Substitutions in a minibinder against a RiboL-PSP-HEPN domain protein

The starting design is a helical minibinder of 66 residues that lays its second and third helices against a RiboL-PSP-HEPN domain-containing protein from Burkholderiales.

Target sequence: MVKKKPYQDLDDLEKLRKQWRKLSGLHHREEWSAVIIRAATAAEIASNLAIRHEFEARSEFDTKFVNSLLVWANGLQGKVTRLLKPLYEGSPKAKELKPLITVMERINSKRNAVAHAGEFCSSGEADSVVNDCRTFAEGIVGLYHHNFKLKEHKFESED

Starting design: MTPAEQQARARELTRQSRALAPRASPRTQRLAEILIDFFMANVNPESLFEMEAWLRDLEAVDRRRQ

Here is the predicted structure of the unmutated complex.
Amino acid sequence: MVKKKPYQDLDDLEKLRKQWRKLSGLHHREEWSAVIIRAATAAEIASNLAIRHEFEARSEFDTKFVNSLLVWANGLQGKVTRLLKPLYEGSPKAKELKPLITVMERINSKRNAVAHAGEFCSSGEADSVVNDCRTFAEGIVGLYHHNFKLKEHKFESED
Amino acid sequence: MTPAEQQARARELTRQSRALAPRASPRTQRLAEILIDFFMANVNPESLFEMEAWLRDLEAVDRRRQ
């Protein structure tokens, strides 16, 4: 049996694209809560990519420290509001980030409702979070990788 | 270590980091303040370990620049 490259050895873009593909499979199986959780994970990976670029390219901190920071600094909202927002302060990226914070807050709010409150969710709610995840990830990663796009998922319509 | 002891340790690590970071560079000073705010929001044994490791890196950089 041929073994694939371990997930932890993937770079951030490879990790993001893998999470995005897994999300499509969960959606096909109608696992709406899992879709929402996976979308939040994808958004967090996009945030990790941005944080890594800002720390490694612009500081005396080594790669090992940044990797450790991202592992224990768990959480989409914390990474965006406590790391990215102040990192971008005073630069053109601050304008790009501002609307993405609102998008992230929607993703994070729905993820928390599912994970902590045990809320049931509909396919419509899952689709909304998937769209928000695409908007957020393309917006963040696009700041570093020109023309970055995630493959659009074609979900079956009940119309 | 009690929560109060953890907070006291975090404050001391913050004080030492603030003393060293400007000596490294203006960029490091800015990043240090971002990291301090981040660590102080979630003081626990793991964040204290990372704060101590980072302080040792700052100390090593400072020694090499003398």
């Amino acid at each position: 049996m041929v073994k694939k490259k371990p997930y932890q050895d993937l770079d951030d873009l490879e990790k993001l694209r893998k999470q995005w593909r897994k999300l499509s499979g969960l959606h096909h199986r109608e696992e709406w809560s899992a879709v929402i959780i996976r979308a939040a994970t994808a958004a967090e990976i996009a945030s990790n990519l941005a944080i890594r670029h800002e720390f490694e390219a612009r500081s005396e901190f080594d790669t090992k420290f940044v990797n450790s920071l991202l592992v224990w600094a768990n959480g989409l909202q914390g990474k965006v509001t406590r790391l990215l927002k102040p990192l971008y302060e005073g630069s053109p990226k601050a304008k790009e980030l501002k609307p993405l914070i609102t998008v992230m807050e929607r993703i994070n709010s729905k993820r928390n409702a599912v994970a902590h409150a045990g809320e049931f969710c509909s396919s419509g709610e899952a689709d909304s979070v998937v769209n928000d995840c695409r908007t957020f990830a393309e917006g963040i990663v696009g700041l570093y990788h020109h023309n970055f796009k995630l493959k659009e998922h074609k979900f079956e319509s009940e119309d | 270590m009690t929560p109060a002891e953890q907070q006291a340790r975090a404050r001391e690590l913050t004080r030492q980091s603030r003393a060293l970071a400007p000596r490294a560079s203006p960029r490091t000073q800015r990043l240090a303040e971002i990291l301090i705010d981040f660590f102080m929001a979630n003081v626990n044994p793991e964040s204290l370990f990372e704060m101590e490791a980072w302080l040792r890196d700052l100390e090593a950089v400072d020694r090499r620049r003398q």

On the binder's helix 2, L31, I34, L35, F38 and F39 cover a largely nonpolar target surface that includes F55, F61, F65, W72 and L83. On helix 3, W54 rests against target F61 and F65, and R65 forms a salt bridge with target E60. All structures and binding effects here are model predictions, and experiments might show otherwise.

Each trial alters the parent sequence, meaning the best binder so far. Substitutions carry forward only where stated.

1. What follows from changing F to R at position 38 and S to W at position 47? Computed binding goes down. In the parent sequence, F38 lies among target W72, A73, R82 and L83, while S47 on helix 3 only grazes W72. The variant cannot be placed reliably. Arginine may lose aromatic packing and repel target R82, though the tryptophan could also contribute.

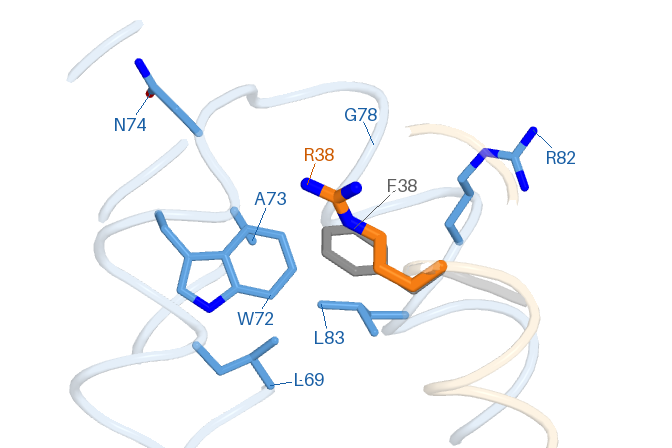
F to R at position 38, overlaid on the earlier pose, with the old side chain gray, the new one orange and target residues including W72, R82 and L83 blue. Only one of the repeated predictions is pictured each time, with dashes for its possible hydrogen bonds; the text follows the consensus of the predictions, so the two can differ.

2. How does E to W at position 50 fare? It is predicted to be neutral. E50 on helix 3 hydrogen-bonds to target S68 and touches W72. New aromatic packing might offset a lost hydrogen bond, but the variant's pose is too uncertain to tell.

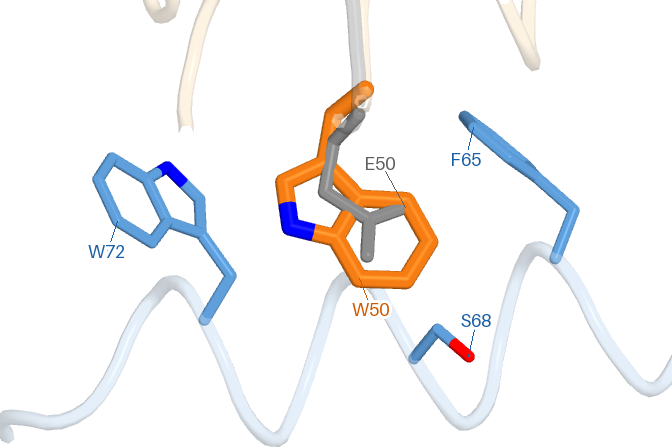
E to W at position 50, beside target F65, S68 and W72.

3. What about I to T at position 34 with E to N at position 50? The pair is predicted to weaken binding. Binder I34 sits against target L83, P86 and L87, a nonpolar patch that probably suits the smaller, polar threonine less well. No dependable pose shows this, or whether asparagine keeps the bond to target S68.

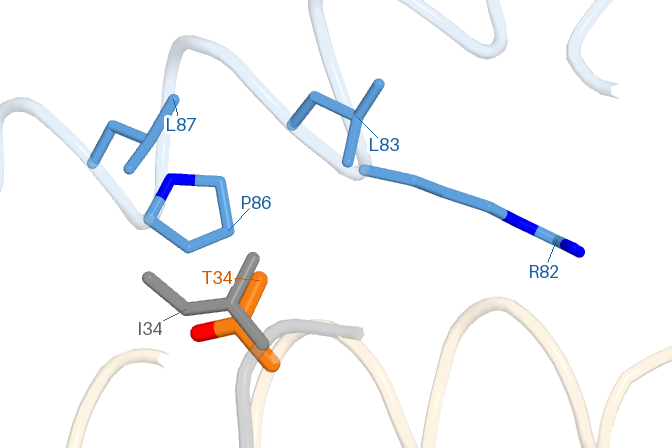
I to T at position 34, near target L83, P86 and L87.

4. What is the effect of R to F at position 30 with I to S at position 34? Together they are predicted to be deleterious, and the binder's placement is unclear. Phenylalanine cannot reproduce the hydrogen bond from R30, on helix 2, to the backbone of target P86. Serine offers little to the nonpolar patch that I34 covers, so either loss could matter.

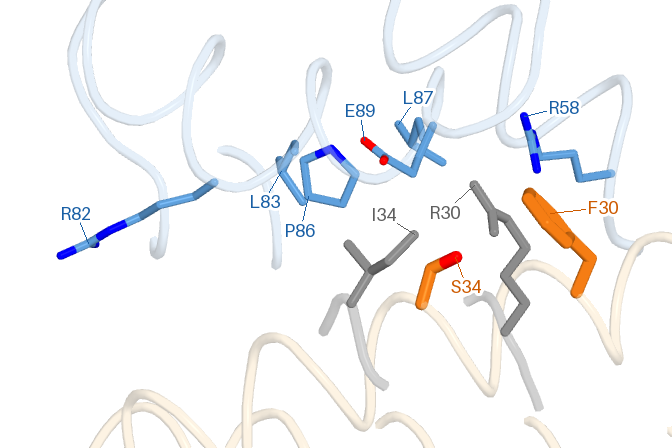
R to F at position 30 and I to S at position 34, with target L83, P86 and L87.

5. How does binding respond to R to A at position 30, I to V at position 34 and L to D at position 35? Computed binding falls. Binder L35 nestles among target F55, F61, F65 and L69, where burying a charge should be costly. The other substitutions shorten side chains that reach target P86, however, and no trustworthy pose helps to separate the effects.

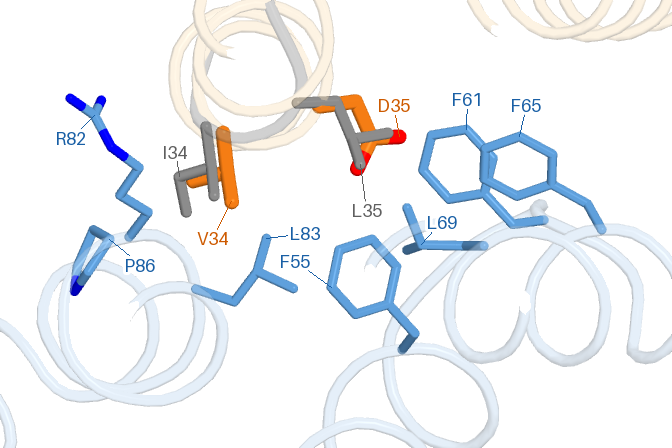
L to D at position 35 and I to V at position 34, overlaid on the earlier pose near target F55, F65 and L83.

6. What comes of L to Q at position 31 with E to G at position 50? The pair is predicted to strengthen binding, and the variant becomes the parent sequence. Q31 keeps leucine's packing against target F55 and F61 and adds a hydrogen bond to the backbone of E54. G50 gives up the bond to target S68 and hardly reaches the surface. The new bond may help, but neither substitution is tested alone.

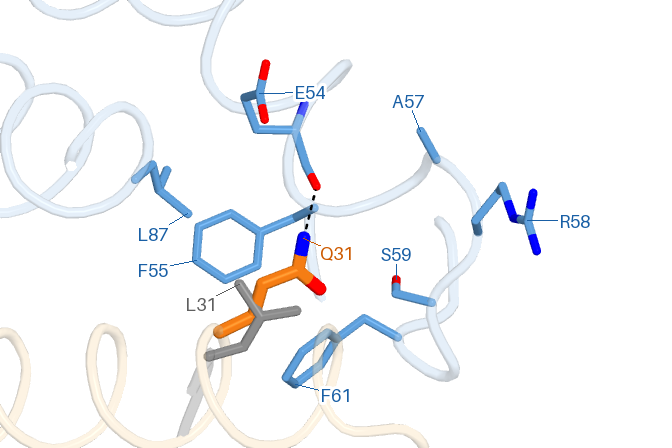
L to Q at position 31, with target E54, F55 and F61.

7. Does D to E at position 57 alter binding? It is predicted to be neutral here. D57 on helix 3 sits near the like charge of target D62, whereas the longer glutamate bonds to that residue's backbone and lies against F61 and F65. Shifts elsewhere may cancel any benefit, as binder I34 loses target L83 and binder L35 loses target F61.

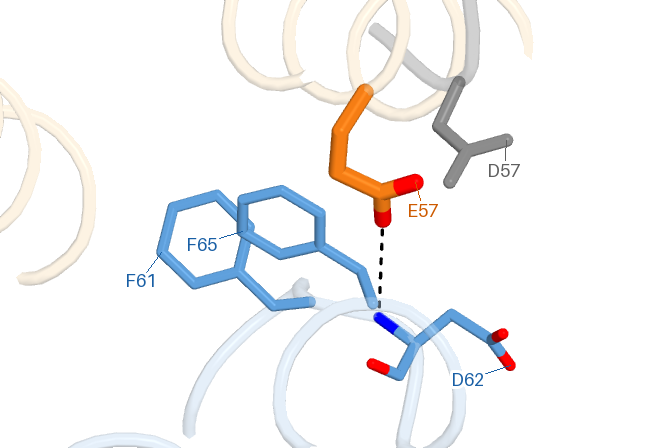
D to E at position 57, beside target F61, D62 and F65.

8. What does Q to M at position 31 do? Computed binding stays about level. Methionine retains the packing on target F55 and F61 without the hydrogen bond to E54. A nonpolar side chain beside these rings may compensate for the missing bond.

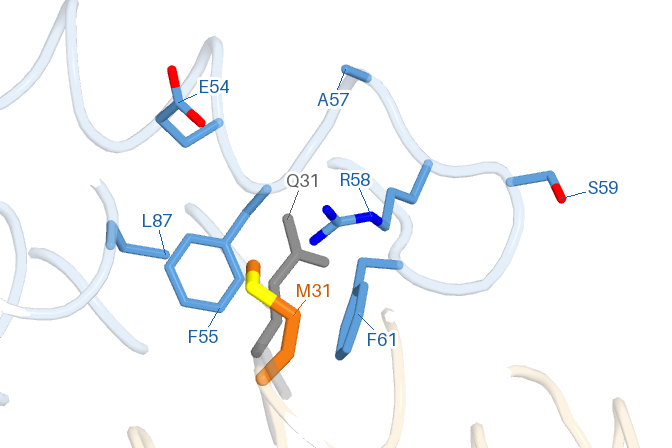
Q to M at position 31, near target E54, F55 and F61.

9. How do F to L at position 39 and A to K at position 41 fare together? They are predicted to be deleterious. On helix 2, F39 touches target W72 and A41 touches target R82. Leucine removes an aromatic partner, and lysine may bring like charges together, although the variant has no reliable pose to support either explanation.

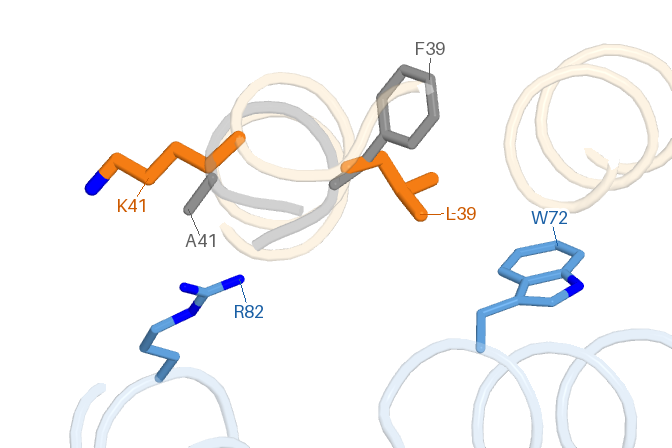
A to K at position 41 and F to L at position 39, with target W72 and R82.

10. What results from Q to M at position 31, F to Y at position 38 and W to H at position 54? Computed binding goes up, and all three enter the parent sequence. M31 now spans target E54, F55, R58, S59 and L87. Y38 stays on target A73, R82 and L83 but leaves L69, W72 and G78, while H54 keeps tryptophan's partners, F61 and F65. Binder S25 also gains a backbone hydrogen bond to target E60. Methionine alone is neutral in trial 8, so the gain probably involves the other substitutions or the combination.

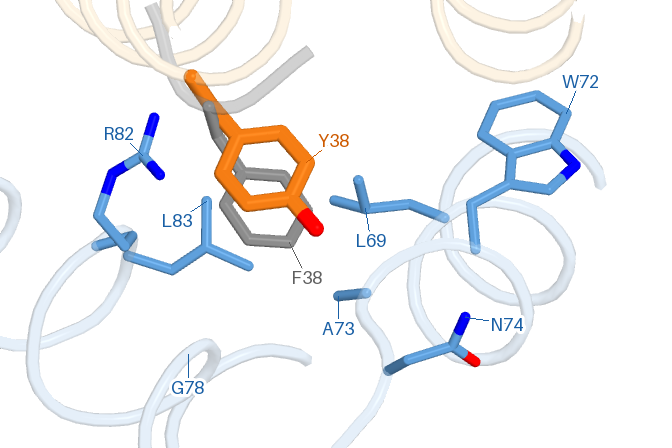
F to Y at position 38, among target W72, A73, R82 and L83.

11. What happens with T to Y at position 28 and R to V at position 30? This pair is predicted to weaken binding. T28 on helix 2 hydrogen-bonds to target E60, including its backbone, whereas tyrosine merely rests against E60 and F61. Valine makes no lasting contact, but R30 only skims the target by now, so the lost hydrogen bonds are the likelier cause.

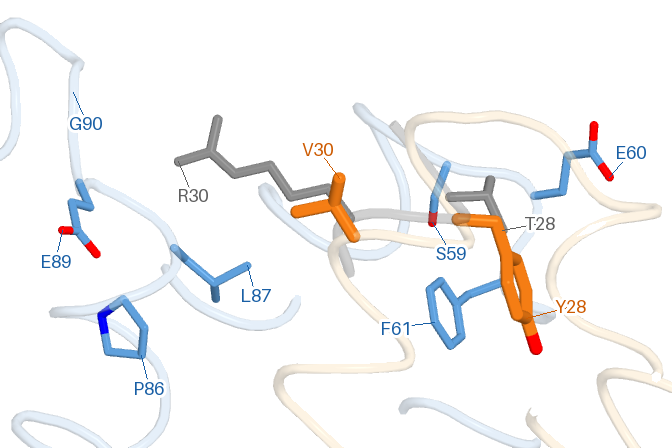
T to Y at position 28 and R to V at position 30, with target E60, F61 and P86.

12. What about L to V at position 35 with A to E at position 53? Computed binding is little changed. Valine holds target F55 and F65 but no longer reaches F61 or L69. On helix 3, E53 keeps target W72 and loses F65. A smaller side chain at position 35 seems tolerable when it remains nonpolar.

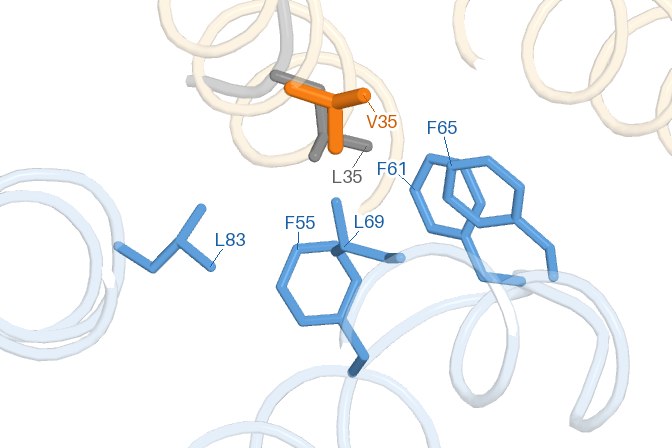
L to V at position 35, facing target F55, F61, F65 and L69.

13. What is the effect of F to I at position 49 and R to K at both positions 64 and 65? These helix 3 substitutions are predicted to be neutral overall. I49 still meets target W72, and K65 preserves the salt bridge to target E60. K64 loses arginine's hydrogen bond to the E60 backbone, which suggests that this bond is dispensable here.

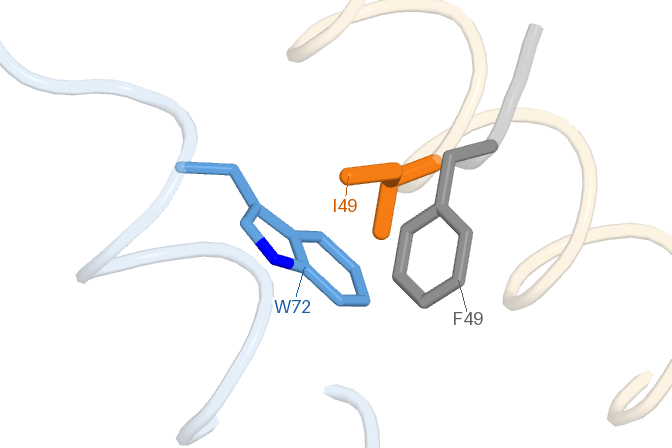
F to I at position 49, beside target W72.

14. Does L to I at position 35 alter binding? It is predicted to be beneficial and joins the parent sequence. Isoleucine keeps target F55, F61 and F65 while losing L69 in this model, and binder E46 gains contact with target W72. Its branching may fit the aromatic cluster better, but the contacts do not clearly explain the gain.

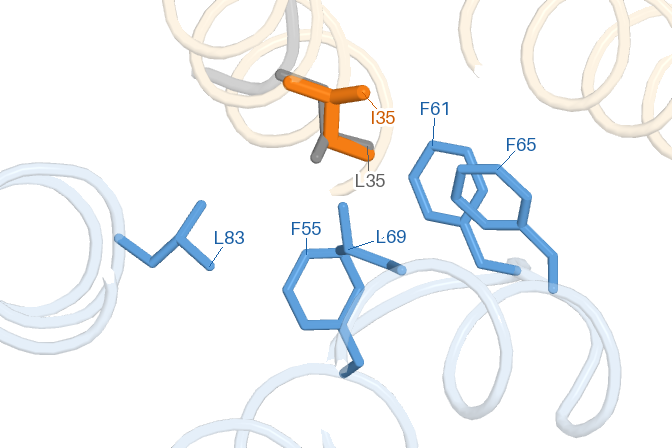
L to I at position 35, facing target F55, F61, F65 and L69.

15. What follows from I to K at position 35 with Y to Q at position 38? Computed binding drops sharply, and no convincing pose emerges. Lysine would put a charge among target F55, F61 and F65, while glutamine removes the ring that lies on target A73, R82 and L83. Disturbing both packing sites at once may explain the size of the loss.

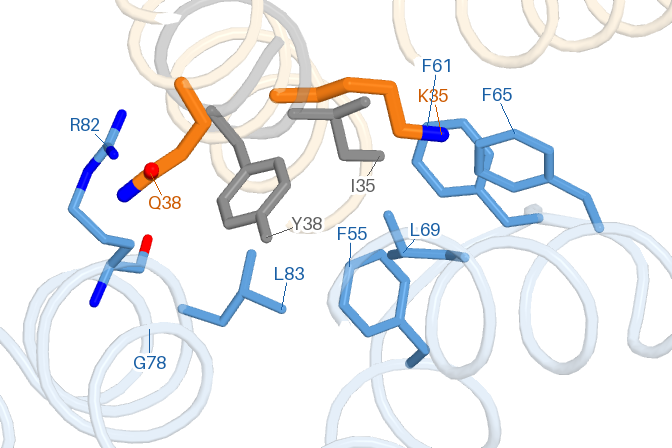
Y to Q at position 38 and I to K at position 35, overlaid on the earlier pose near target F55, F65, R82 and L83.

16. How does D to E at position 57 fare in the present parent sequence? This time it is predicted to strengthen binding, and it is kept. Both side chains touch target F61 and F65 and bond to the D62 backbone, so the contacts leave the gain unexplained. The contrast with trial 7 suggests that the value of extra reach depends on the surrounding binder residues.

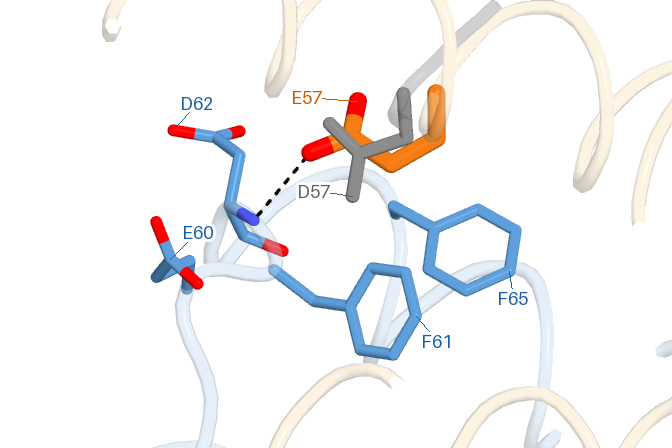
D to E at position 57, with target E60, F61, D62 and F65.

17. What does Y to F at position 38 do? Computed binding holds roughly steady. Phenylalanine keeps target A73, R82 and L83 and picks up W72, while contact with G78 and a backbone hydrogen bond to R82 disappear. The ring appears to matter more than its hydroxyl.

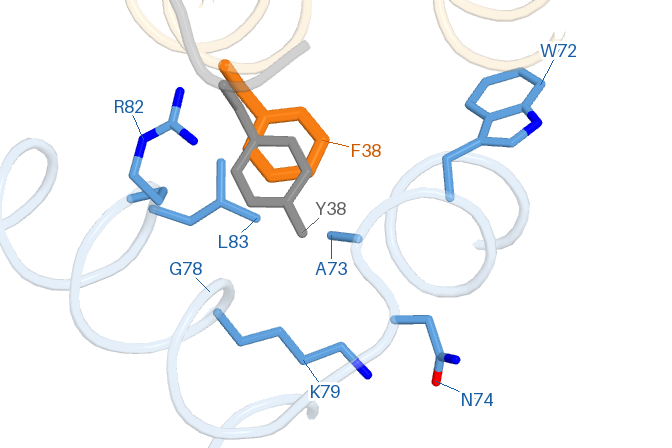
Y to F at position 38, among target W72, A73, G78, R82 and L83.

18. What comes of R to E at position 27? The substitution is predicted to be beneficial and is carried forward. R27 on helix 2 lies against target R58, another positive residue. Glutamate keeps that contact and adds a salt bridge, so charge complementarity is the likely reason.

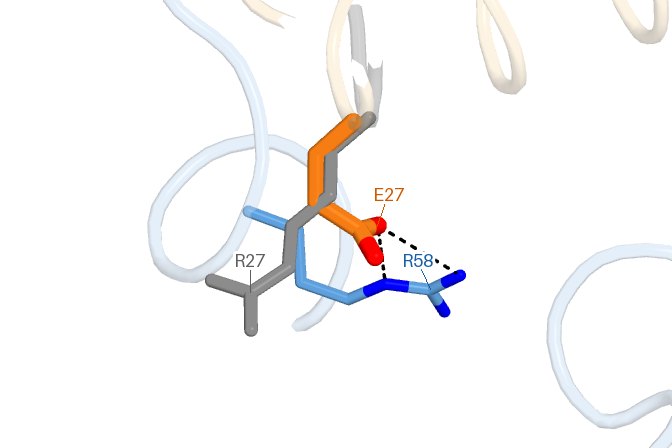
R to E at position 27, beside target R58.

19. How does binding respond to M to L at position 31? The predicted effect is neutral. Leucine retains target F55, R58 and L87 but loses E54 and S59, suggesting that methionine's wider reach adds little.

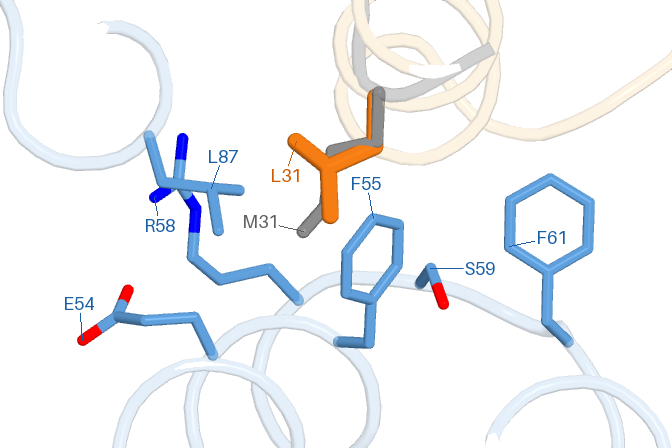
M to L at position 31, with target E54, F55, R58, S59 and L87.

The best design overall comes from trial 18, and its predicted binding is far stronger than that of the starting design. It carries E27, M31, I35, Y38, G50, H54 and E57, and its interface is modelled with confidence.

Final sequence: MTPAEQQARARELTRQSRALAPRASPETQRMAEIIIDYFMANVNPESLFGMEAHLRELEAVDRRRQ

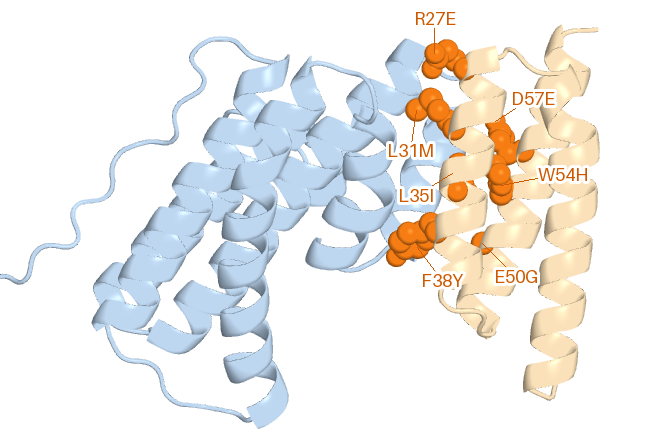
The final complex, with the target pale blue, the binder pale orange and side chains that differ from the start as orange spheres.

Against this target, the predictions favor a nonpolar face on binder helix 2. That means isoleucine at 35 for target F55, F61 and F65, isoleucine at 34 for target L83, P86 and L87, and tyrosine or phenylalanine at 38 for target A73, R82 and L83. Binder F39 and a small residue at 41 seem worth keeping, though they are changed only together. Position 31 is more tolerant, accepting methionine, leucine or glutamine.

Around this core, the predictions favor glutamate at 27 opposite target R58, threonine at 28 to hydrogen-bond with target E60 and, in the final setting, glutamate at 57 by the backbone of target D62. Helix 3 also supplies a ring at 54 against target F61 and F65, and arginine or lysine at 65 for target E60. The things to avoid, inferred mostly from combined substitutions, are a charge at 35, a small polar residue at 34, loss of the ring at 38, a bulky residue at 28, and positive charges facing target R58 or R82.